Target, a molybdate ABC transporter substrate-binding protein from Actinomycetaceae: MKKTAKIFATLAAASMMLAACSGSPAPADKEGAEPQTLTVFAAASLNKVFPQIAEEVFEPANEGVKVSFSFEGSSTLVDQLKNGAPADVFASADTRNMDKATDADLVEAPEPFALNTLTLIVPAGNPGGVTGLDDSLKSAKVIKCHAEVPCGNLTNKVLNEAGIELTPVSEEQKVTDVRGKIESGEGDAGFVYMTDAIAAGDKVEIIPIDVKGVNEYPIAVVKDSKSGKLARKFIEAVLSDEGQELLKQYGFARP

Starting binder, a nanobody (VHH): QVQLQESGGGLVQAGGSLRLSCAASGSDLDDDFYGWYRQAPGKQREFVAISLGKYKRYAGSVKGRFTISRDNAKNTVYLQMNSLEPEDTAVYYCNVIEGYKLYWGQGTQVTVSA

Predicted structure:
């Protein structure tokens, strides 16, 4: 069970009332102040780099603030926003899903912050014998994202351009689930972002493919945020030289 | 349009070293994807090494012996191959992804004699 990040369920402490010998109260008085939480809805492919940006760039410059992330497919996140889920920042893995938020008047003007491209991965050792965007995929257990998810939309464009029709063995709601199923060997090949391939490390091999187009990642402040100034500071951290260097280390490109 | 030209292949005795070069023209190299792949006679092309940003990965059969690197000022990617074995005999190809398109070089032959 997870939970309880807000667990300070703490006791009110110390009920010891040996007041008579109390020295000066400790400055632990700040413990009664709850840390301010910034809630960031971010595409699953950001699940390594965004926590690092928060820890290394944003939180040191904003004492008393913690970032809480929800990492899902961008289509899921925008649906949650449309249904009233509270968030302060939304970062999408494509413009199409950010446009849904903009069209519903849920976000301030988005800014592009990163680019990512599709690749093909296989389990280490390539047990399915996959060689590329070719007939080897037709006999392989292929895993991809659903079409409404940014990685699925880009995958479908790539497959259509290559003239390849597939019946995938499963379709996932976020790119990190595709990656996980290839890491475990459940599928023979999966379409993910290059950044996911890097994150998978030695568990997978990259099969390079010719990809036209790229997903542009936009980020925006959610209009109903009660922490709008802080949300903008998080976006500034992502756009800063330090944030962009971290993104580059994970394989994202500048827009 | 990116064009890639490999060089540095040849005949070498087992235990020896070679450095392959892959010079790019038509676009400046940056933090783009670069890779080395090889194809032995009668076999499918196989992964040797890749570099993307600061990440480098190697096939298990070459790890510790081969090193991928690049020189952005010269627009050139390298594969340093040490402790060569006869099983390393193959045509070696470099590739890049630039402008989201995959480009391959024409290949350079490496032959490792016992």
């Amino acid at each position: 069970m997870k939970k309880t990040a807000k667990i300070f369920a703490t006791l009110a402490a110390a009920s010891m009332m040996l007041a008579a010998c109390s020295g000066s109260p400790a400055p632990a008085d700040k413990e009664g102040a709850e840390p301010q939480t910034l809630t960031v809805f971010a595409a699953a492919s950001l699940n390594k780099v965004f926590p690092q940006i928060a820890e290394e760039v944003f939180e040191p410059a904003n004492e008393g603030v913690k970032v809480s992330f929800s990492f899902e497919g961008s289509s899921t996140l925008v649906d949650q926003l449309k249904n009233g889920a509270p968030a302060d920042v939304f970062a999408s893995a494509d413009t199409r899903n950010m446009d849904k938020a903009t069209d519903a008047d849920l976000v301030e003007a988005p800014e592009p912050f990163a680019l990512n491209t599709l690749t093909l991965i296989v389990p280490a050792g390539n047990p399915g014998g996959v060689t590329g965007l070719d007939d080897s995929l037709k006999s392989a257990k292929v895993i991809k994202c659903h079409a409404e998810v940014p990685c699925g939309n880009l995958t479908n464009k790539v497959l259509n351009e290559a003239g390849i029709e597939l019946t995938p063995v499963s379709e996932e709601q976020k790119v990190t689930d595709v990656r996980g199923k290839i890491e475990s060997g459940e599928g023979d090949a999966g379409f993910v972002y290059m950044t996911d391939a890097i994150a998978a490390g030695d568990k997978v091999e990259i099969i390079p493919i010719d990809v036209k187009g790229v997903n542009e990642y936009p980020i925006a402040v959610v209009k109903d945020s009660k922490s709008g100034k802080l949300a903008r500071k998080f976006i500034e951290a992502v756009l800063s030289d330090e944030g962009q260097e971290l993104l580059k280390q994970y394989g994202f490109a500048r827009p | 349009q990116v064009q890639l030209q490999e060089s540095g292949g040849g005949l070498v005795q087992a235990g020896g070293s070679l450095r392959l070069s892959c010079a790019a023209s038509g676009s400046d190299l940056d933090d783009d994807f670069y890779g080395w792949y090889r194809q032995a006679p009668g076999k499918q092309r196989e992964f040797v090494a890749i570099s993307l940003g600061k990440y480098k990965r190697y096939a298990g059969s070459v790890k510790g012996r081969f090193t991928i690197s690049r020189d952005n000022a010269k627009n050139t990617v390298y594969l340093q191959m040490n402790s060569l074995e006869p099983e390393d005999t193959a045509v070696y190809y470099c590739n890049v992804i630039e402008g989201y398109k995959l480009y391959w070089g024409q290949g350079t032959q490496v032959t490792v004699s016992a």

The site combined a helical patch around the target's Met194 and Ile198, a helix bearing Lys248, the stretch from Gly201 to Asp210, and strand residues Leu115 and Val214. The starting nanobody met it with all three CDR loops and part of its framework. Numbering runs sequentially along each chain, without an antibody scheme.

All structures and outcomes here came from a prediction model and may not reflect real binding. Each variant was built on, and compared with, the best design up to that point, called the reference. Every swap was in the binder.

## Variant 1: positions 57 and 98

The swaps were p.Arg57Asn in CDR2 and p.Glu98Thr in CDR3. Arg57 had rested on the target's Gly201 and hydrogen-bonded to its backbone, while Glu98 had no steady contact. Given these swaps, predicted binding rose sharply, and the variant became the reference.

Asn57 kept the Gly201 bond and packed against the target's Asp202, while Thr98 stayed clear. In the framework, Tyr37 gained a hydrogen bond to the backbone of the target's Ile206, and Phe47 settled on its Glu205. A compact amide may have let the binder sit closer, although removing the charge at 98 could also have helped.

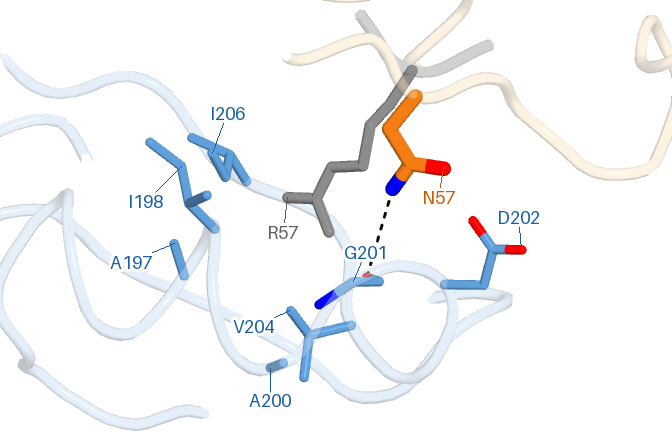
The p.Arg57Asn swap near the target's Gly201, Asp202 and Val204, with the old side chain gray, the new one orange and target residues blue. These views use one predicted model apiece and draw its polar contacts as dashes; the description keeps to bonds found in a majority of the models.

## Variant 2: positions 52 and 100

This variant paired p.Leu52Tyr in CDR2 with p.Tyr100Phe in CDR3. Leu52 had touched the target's Ile198, and Tyr100 its Leu115, Thr117 and Val214. With these swaps made, binding would probably be greatly improved, so both were carried forward.

Tyr52 retained Ile198, reached the target's Gly251 and hydrogen-bonded to the backbone of Lys248. Phe100 added Asn116 and Ala253 to its partners. The binder's Asn57 also gained a bond to the Val204 backbone, and its Ile97 met Met194. Tyrosine plausibly offered a ring for packing and a hydroxyl for bonding, while phenylalanine suited a largely nonpolar patch. Their contributions could not be separated.

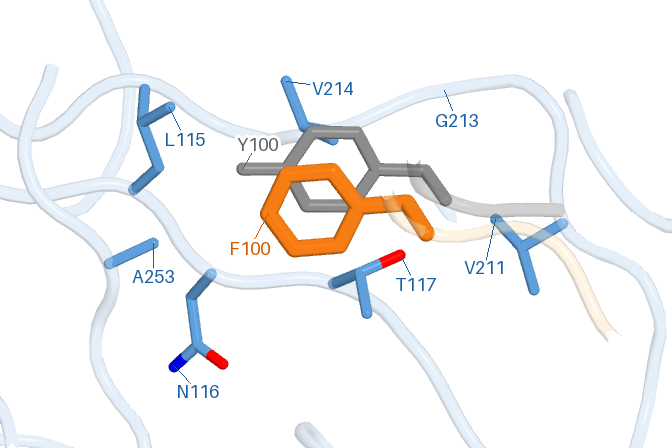
The p.Tyr100Phe swap beside the target's Leu115, Thr117, Val214 and Ala253.

## Variant 3: positions 55 and 97

Here p.Tyr55Gly in CDR2 accompanied p.Ile97Pro in CDR3. Tyr55 had lain against the target's Ile198, and Ile97 against its Met194. With these swaps, the modelled binder appeared to bind far less tightly, and the reference stood.

The model could not place the binder with confidence, so there were no new contacts to read. Glycine removed a ring from the hydrophobic patch, and proline may have distorted the base of CDR3. Either could have been responsible.

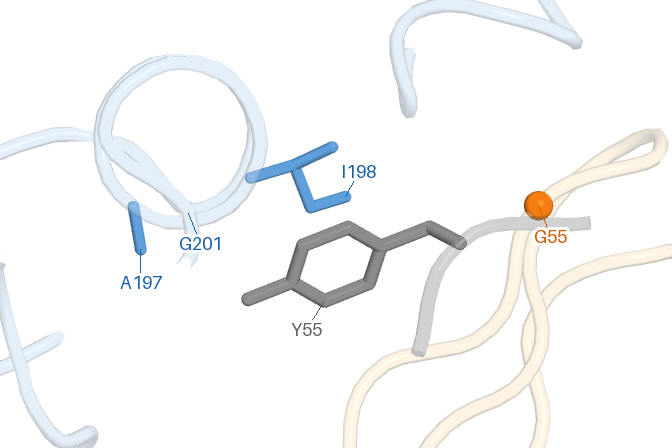
The p.Tyr55Gly swap near the target's Ala197, Ile198 and Gly201.

## Variant 4: positions 31 and 52

The swaps were p.Asp31Gly in CDR1 and p.Tyr52Leu. Asp31 had formed a salt bridge with the target's Lys248, while Tyr52 had bonded to that lysine's backbone and packed on Ile198 and Gly251. Introducing them brought a steep decline in predicted binding, and neither was kept.

Gly31 only grazed Lys248. Leu52 preserved the packing, but its side chain could not hydrogen-bond. The binder's Phe33 shifted from Ile198 to Ile206, and Asn57 lost its bond to Val204. Giving up the polar hold on Lys248 was a likely cause.

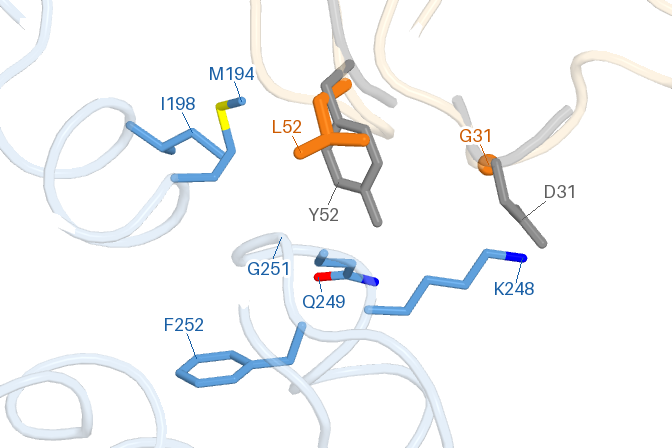
The p.Tyr52Leu and p.Asp31Gly swaps around the target's Ile198, Lys248 and Gly251.

## Variant 5: positions 33 and 52

This variant combined p.Phe33Tyr in CDR1 with p.Tyr52Ile. Phe33 had covered the target's Met194 and Ile198, and Tyr52 had spanned Ile198, Gly251 and the Lys248 backbone. Given these swaps, computed binding dropped sharply, leaving the reference unchanged.

Tyr33 touched Met194 and Ile206 but left Ile198, and Ile52 reached only Ile198. A new salt bridge from the binder's Asp30 to Lys248 did not compensate. Isoleucine was probably too short, and the added hydroxyl at 33 may have fitted poorly among nonpolar neighbours.

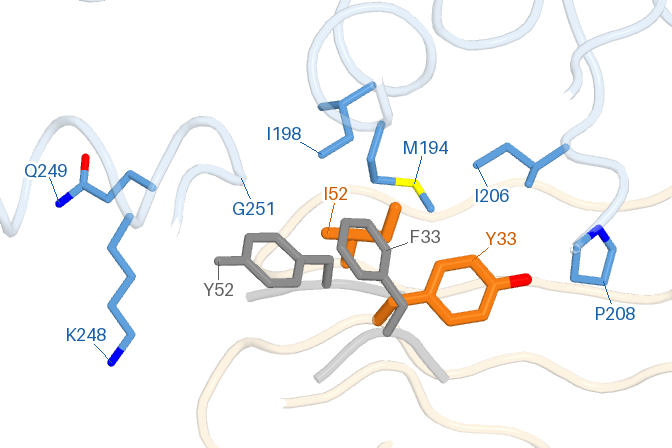
The p.Tyr52Ile and p.Phe33Tyr swaps near the target's Met194, Ile198, Ile206 and Lys248.

## Variant 6: positions 95 and 100

Both swaps lay in CDR3: p.Asn95Ser and p.Phe100Ile. Asn95 had brushed the target's Pro208, whereas Phe100 had spread across Leu115, Asn116, Thr117, Val214 and Ala253. With them in place, binding would probably be compromised, so the variant was set aside.

Ser95 made no lasting contact, and Ile100 held only Val214. This suggested that hydrophobicity alone was insufficient and that the patch needed a broad ring, though the serine may have shared the blame.

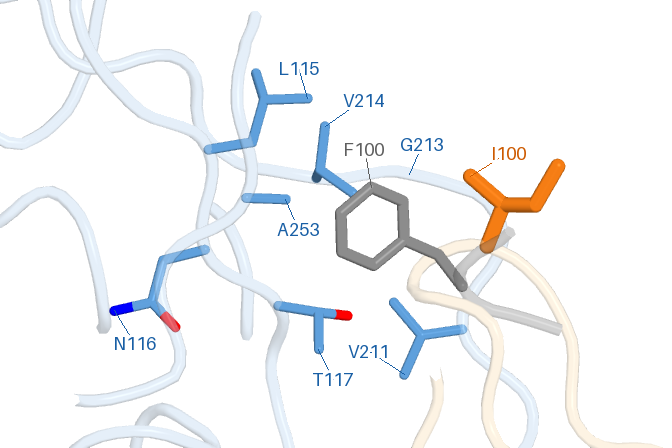
The p.Phe100Ile swap facing the target's Leu115, Thr117, Val214 and Ala253.

## Variant 7: positions 52 and 102

Here p.Tyr52Leu came with p.Leu102Lys in CDR3. Tyr52 had engaged the target's Ile198, Gly251 and Lys248, and Leu102 had rested on its Pro208 and Ile209. With this pair, the binder was predicted to bind much less tightly, and the reference stayed.

No reliable bound arrangement emerged. Leucine at 52 had allowed one before, so suspicion fell partly on Lys102, which would have brought a charge against nonpolar side chains.

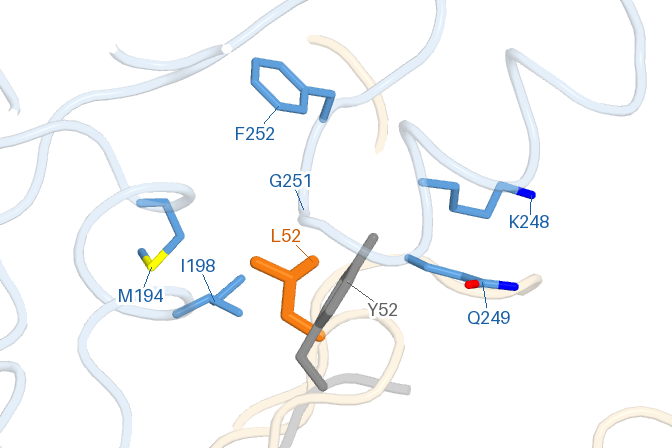
The p.Tyr52Leu swap near the target's Ile198, Lys248 and Gly251.

## Variant 8: positions 31 and 55

The swaps were p.Asp31Leu and p.Tyr55Val. Asp31 had paired with the target's Lys248, and Tyr55 had packed against its Ile198. Introducing them produced a large decline in modelled binding, and both were discarded.

Leu31 found no steady partner, and Val55 scarcely reached Ile198. The binder's Phe33 also lost Ile198, and its Ile97 lost Met194. The missing charge pair and thinner cover over the helix probably both mattered.

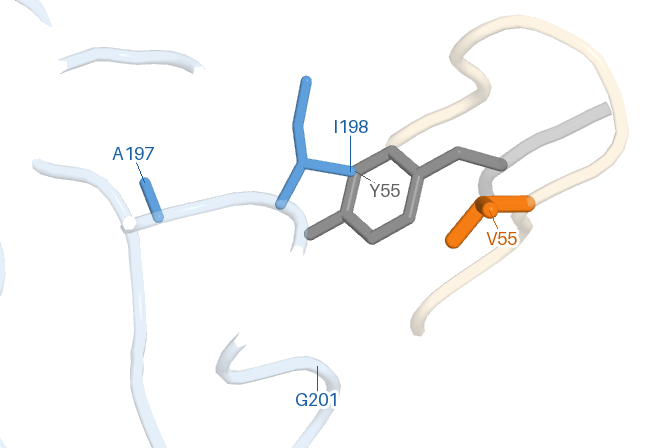
The p.Tyr55Val swap beside the target's Ala197, Ile198 and Gly201.

## Variant 9: positions 56 and 57

This variant carried p.Lys56Ile and p.Asn57Thr, both in CDR2. Lys56 had no steady contact, while Asn57 had bonded to the backbone of the target's Gly201 and Val204 and packed on Asp202. Given these swaps, predicted binding fell a long way, and the reference held.

Ile56 stayed off the target, and Thr57 merely brushed Asp202, without the backbone bonds. The binder's Tyr52 also lost its bond to Lys248. Threonine probably lacked the amide's reach, although adjacent branched residues might also have reshaped the loop.

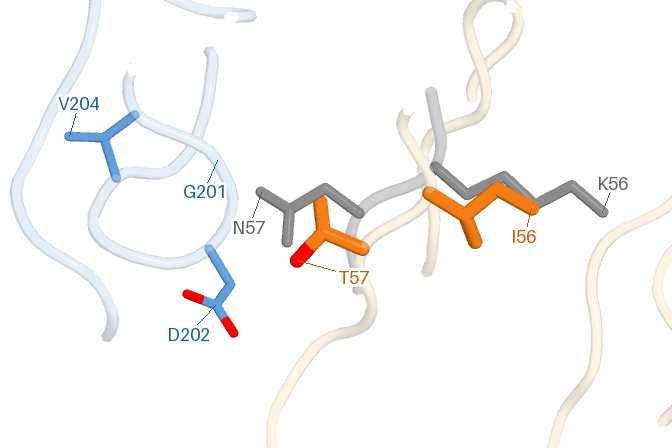
The p.Asn57Thr and p.Lys56Ile swaps near the target's Gly201, Asp202 and Val204.

## Variant 10: positions 55 and 102

Here the swaps were p.Tyr55Asn and p.Leu102Phe. Tyr55 had contacted the target's Ile198, and Leu102 its Pro208 and Ile209. With these made, binding would probably be badly compromised, so neither was retained.

Asn55 still touched Ile198, but Phe102 left Pro208 and only skimmed Ile209. The binder's Tyr52 slid off Ile198, and Asn57 lost Asp202 and Val204, despite some new packing elsewhere. A rigid ring at 102 may have shifted the binder, while asparagine offered less nonpolar surface at 55.

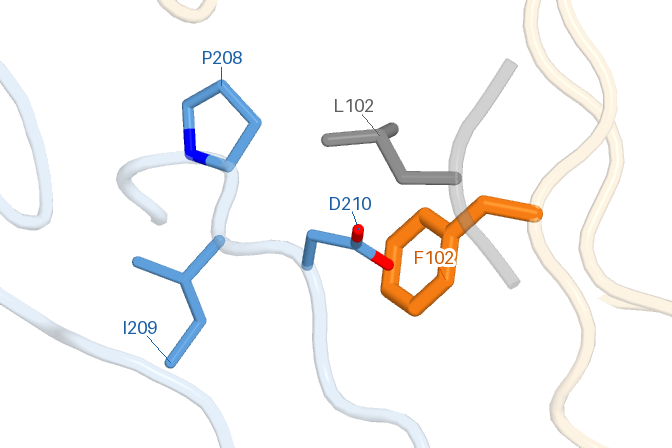
The p.Leu102Phe swap against the target's Pro208, Ile209 and Asp210.

## Variant 11: positions 33 and 59

This variant joined p.Phe33Leu to p.Ala59Ser in CDR2. Phe33 had packed on the target's Met194 and Ile198, and Ala59 had lightly touched its Glu205. With these swaps, the binder appeared in the model to bind far less tightly, and the reference remained.

Ser59 behaved much like alanine. Leu33 kept Met194 but missed Ile198, and the binder's Ile97 lost Met194. Leucine seemed too small to span the helical patch.

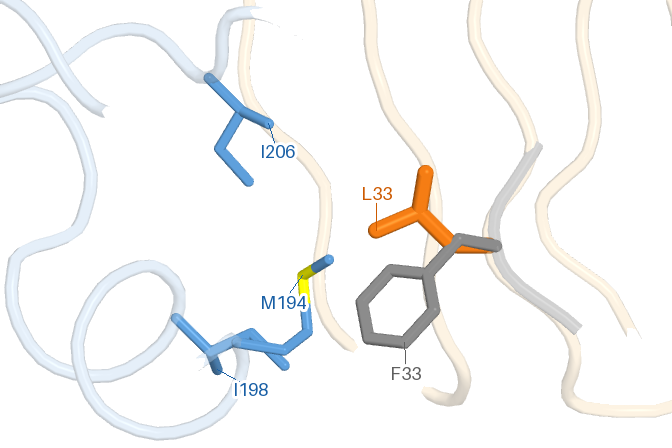
The p.Phe33Leu swap near the target's Met194, Ile198 and Ile206.

## Variant 12: positions 57 and 99

The swaps were p.Asn57Gln and p.Gly99Gln, the latter in CDR3. Asn57 had engaged the target's Gly201, Asp202 and Val204, while Gly99 had no steady partner. Introducing them gave a decline in predicted binding, and they were not adopted.

Gln57 preserved all of asparagine's contacts, and Gln99 made no steady ones. The binder's Asp30 and Tyr52 gained contacts with Lys248, while Ile97 lost Met194. The contacts did not clearly explain this result.

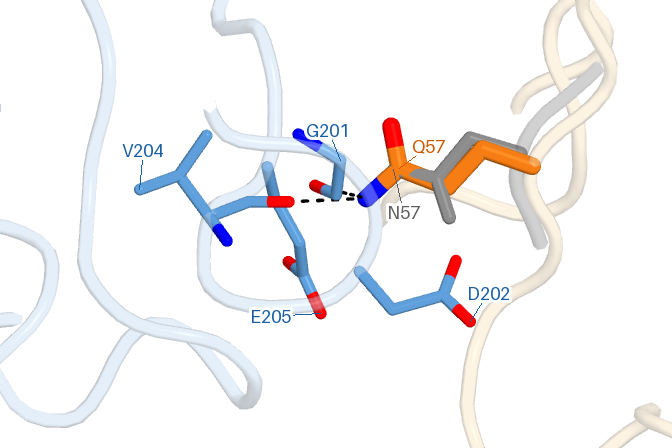
The p.Asn57Gln swap beside the target's Gly201, Asp202 and Val204.

## Variant 13: positions 53 and 99

Here p.Gly53Val in CDR2 was paired with p.Gly99Pro. Neither glycine had made steady contact with the target. Given these swaps, predicted binding rose, and this variant became the reference.

Val53 packed on the target's Lys248, as Tyr52 now did too, and the binder's Asp30 gained a backbone hydrogen bond to that lysine. Pro99 lightly touched Thr117, Val214 and Ala253, while Phe100 gave up Thr117. Valine may have covered the lysine's hydrocarbon stem, and replacing glycines may have stiffened both loops. Neither swap was tested alone.

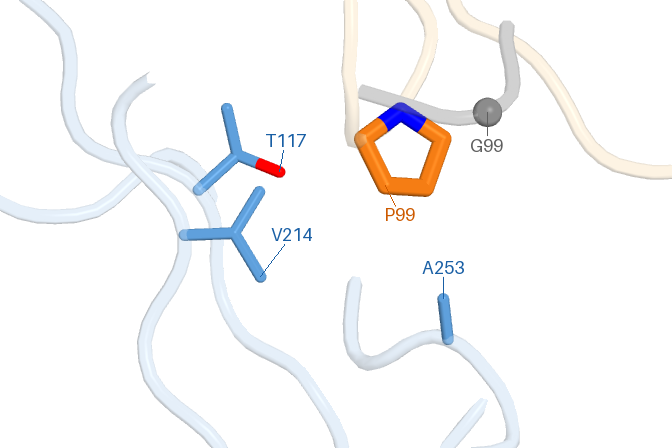
The p.Gly99Pro swap near the target's Thr117, Val214 and Ala253, with the old binder laid onto the new pose.

## Variant 14: positions 55 and 99

This variant combined p.Tyr55Arg with p.Pro99Asn. Tyr55 had rested on the target's Ile198, and Pro99 had grazed its Thr117, Val214 and Ala253. With these swaps made, binding would probably be severely compromised, so the reference was kept.

Arg55 packed on Ile198 and Tyr250 and bonded to the backbone of Gln249, while Asn99 had no steady contact. However, the binder's Tyr52 lost its hold on Lys248, and Asp30 lost its backbone bond there. Arginine may have displaced that cluster, or losing proline may have loosened CDR3.

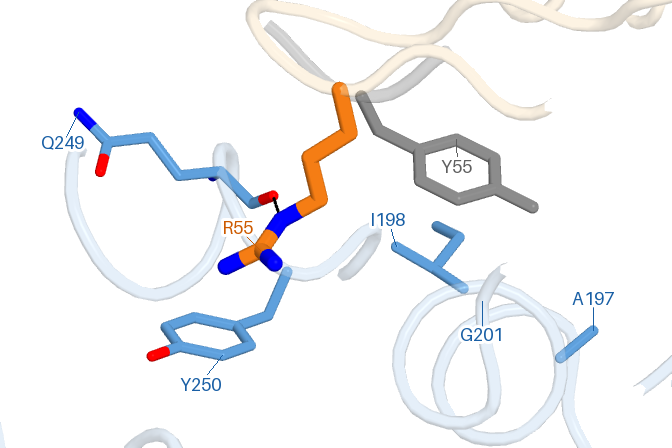
The p.Tyr55Arg swap near the target's Ile198, Gln249 and Tyr250.

## The resulting design

The best design overall was variant 13: QVQLQESGGGLVQAGGSLRLSCAASGSDLDDDFYGWYRQAPGKQREFVAISYVKYKNYAGSVKGRFTISRDNAKNTVYLQMNSLEPEDTAVYYCNVITPFKLYWGQGTQVTVSA

It carried p.Leu52Tyr, p.Gly53Val, p.Arg57Asn, p.Glu98Thr, p.Gly99Pro and p.Tyr100Phe. Its interface was confidently modelled, and its predicted binding was far better than the starting binder's.

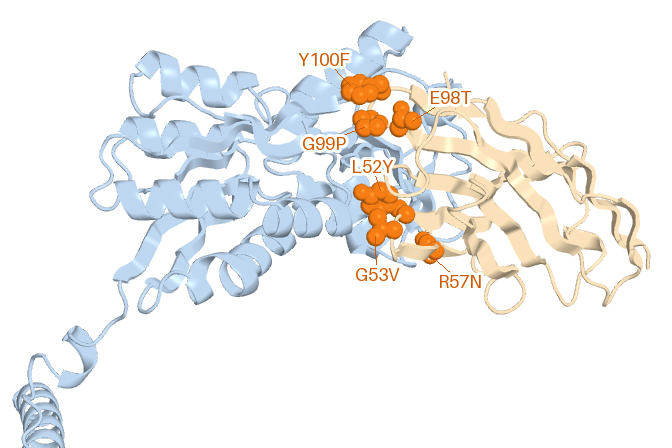
The final complex, with the target pale blue, the binder pale orange and side chains that differ from the start shown as orange spheres.

Because swaps came in pairs, the preferences at each position remained inferences. Around the target's Lys248, the predictions favored an acidic Asp31, a Tyr52 able to pack and bond to the backbone, and a small nonpolar Val53. Over the Met194 and Ile198 helix, they favored aromatic cover from Phe33 and Tyr55. The exposed backbone at Gly201 and Val204 suited the short amide of Asn57.

In CDR3, the predictions favored Phe100 against the target's Leu115, a rigid Pro99 beside it, and aliphatic Leu102 on Pro208 and Ile209. The framework supported these through Tyr37 and Trp104 on Pro208, Phe47 on Glu205, Gln44 at Gly129 and Thr131, and a salt bridge from Lys63 to Asp202, though none was varied.

The predictions disfavored designs that removed the acid at 31, replaced the aromatic residues at 33, 52, 55 or 100, or put a charge or ring at 102. New contacts did not make up for a weakened hold on the target's Lys248 or Ile198.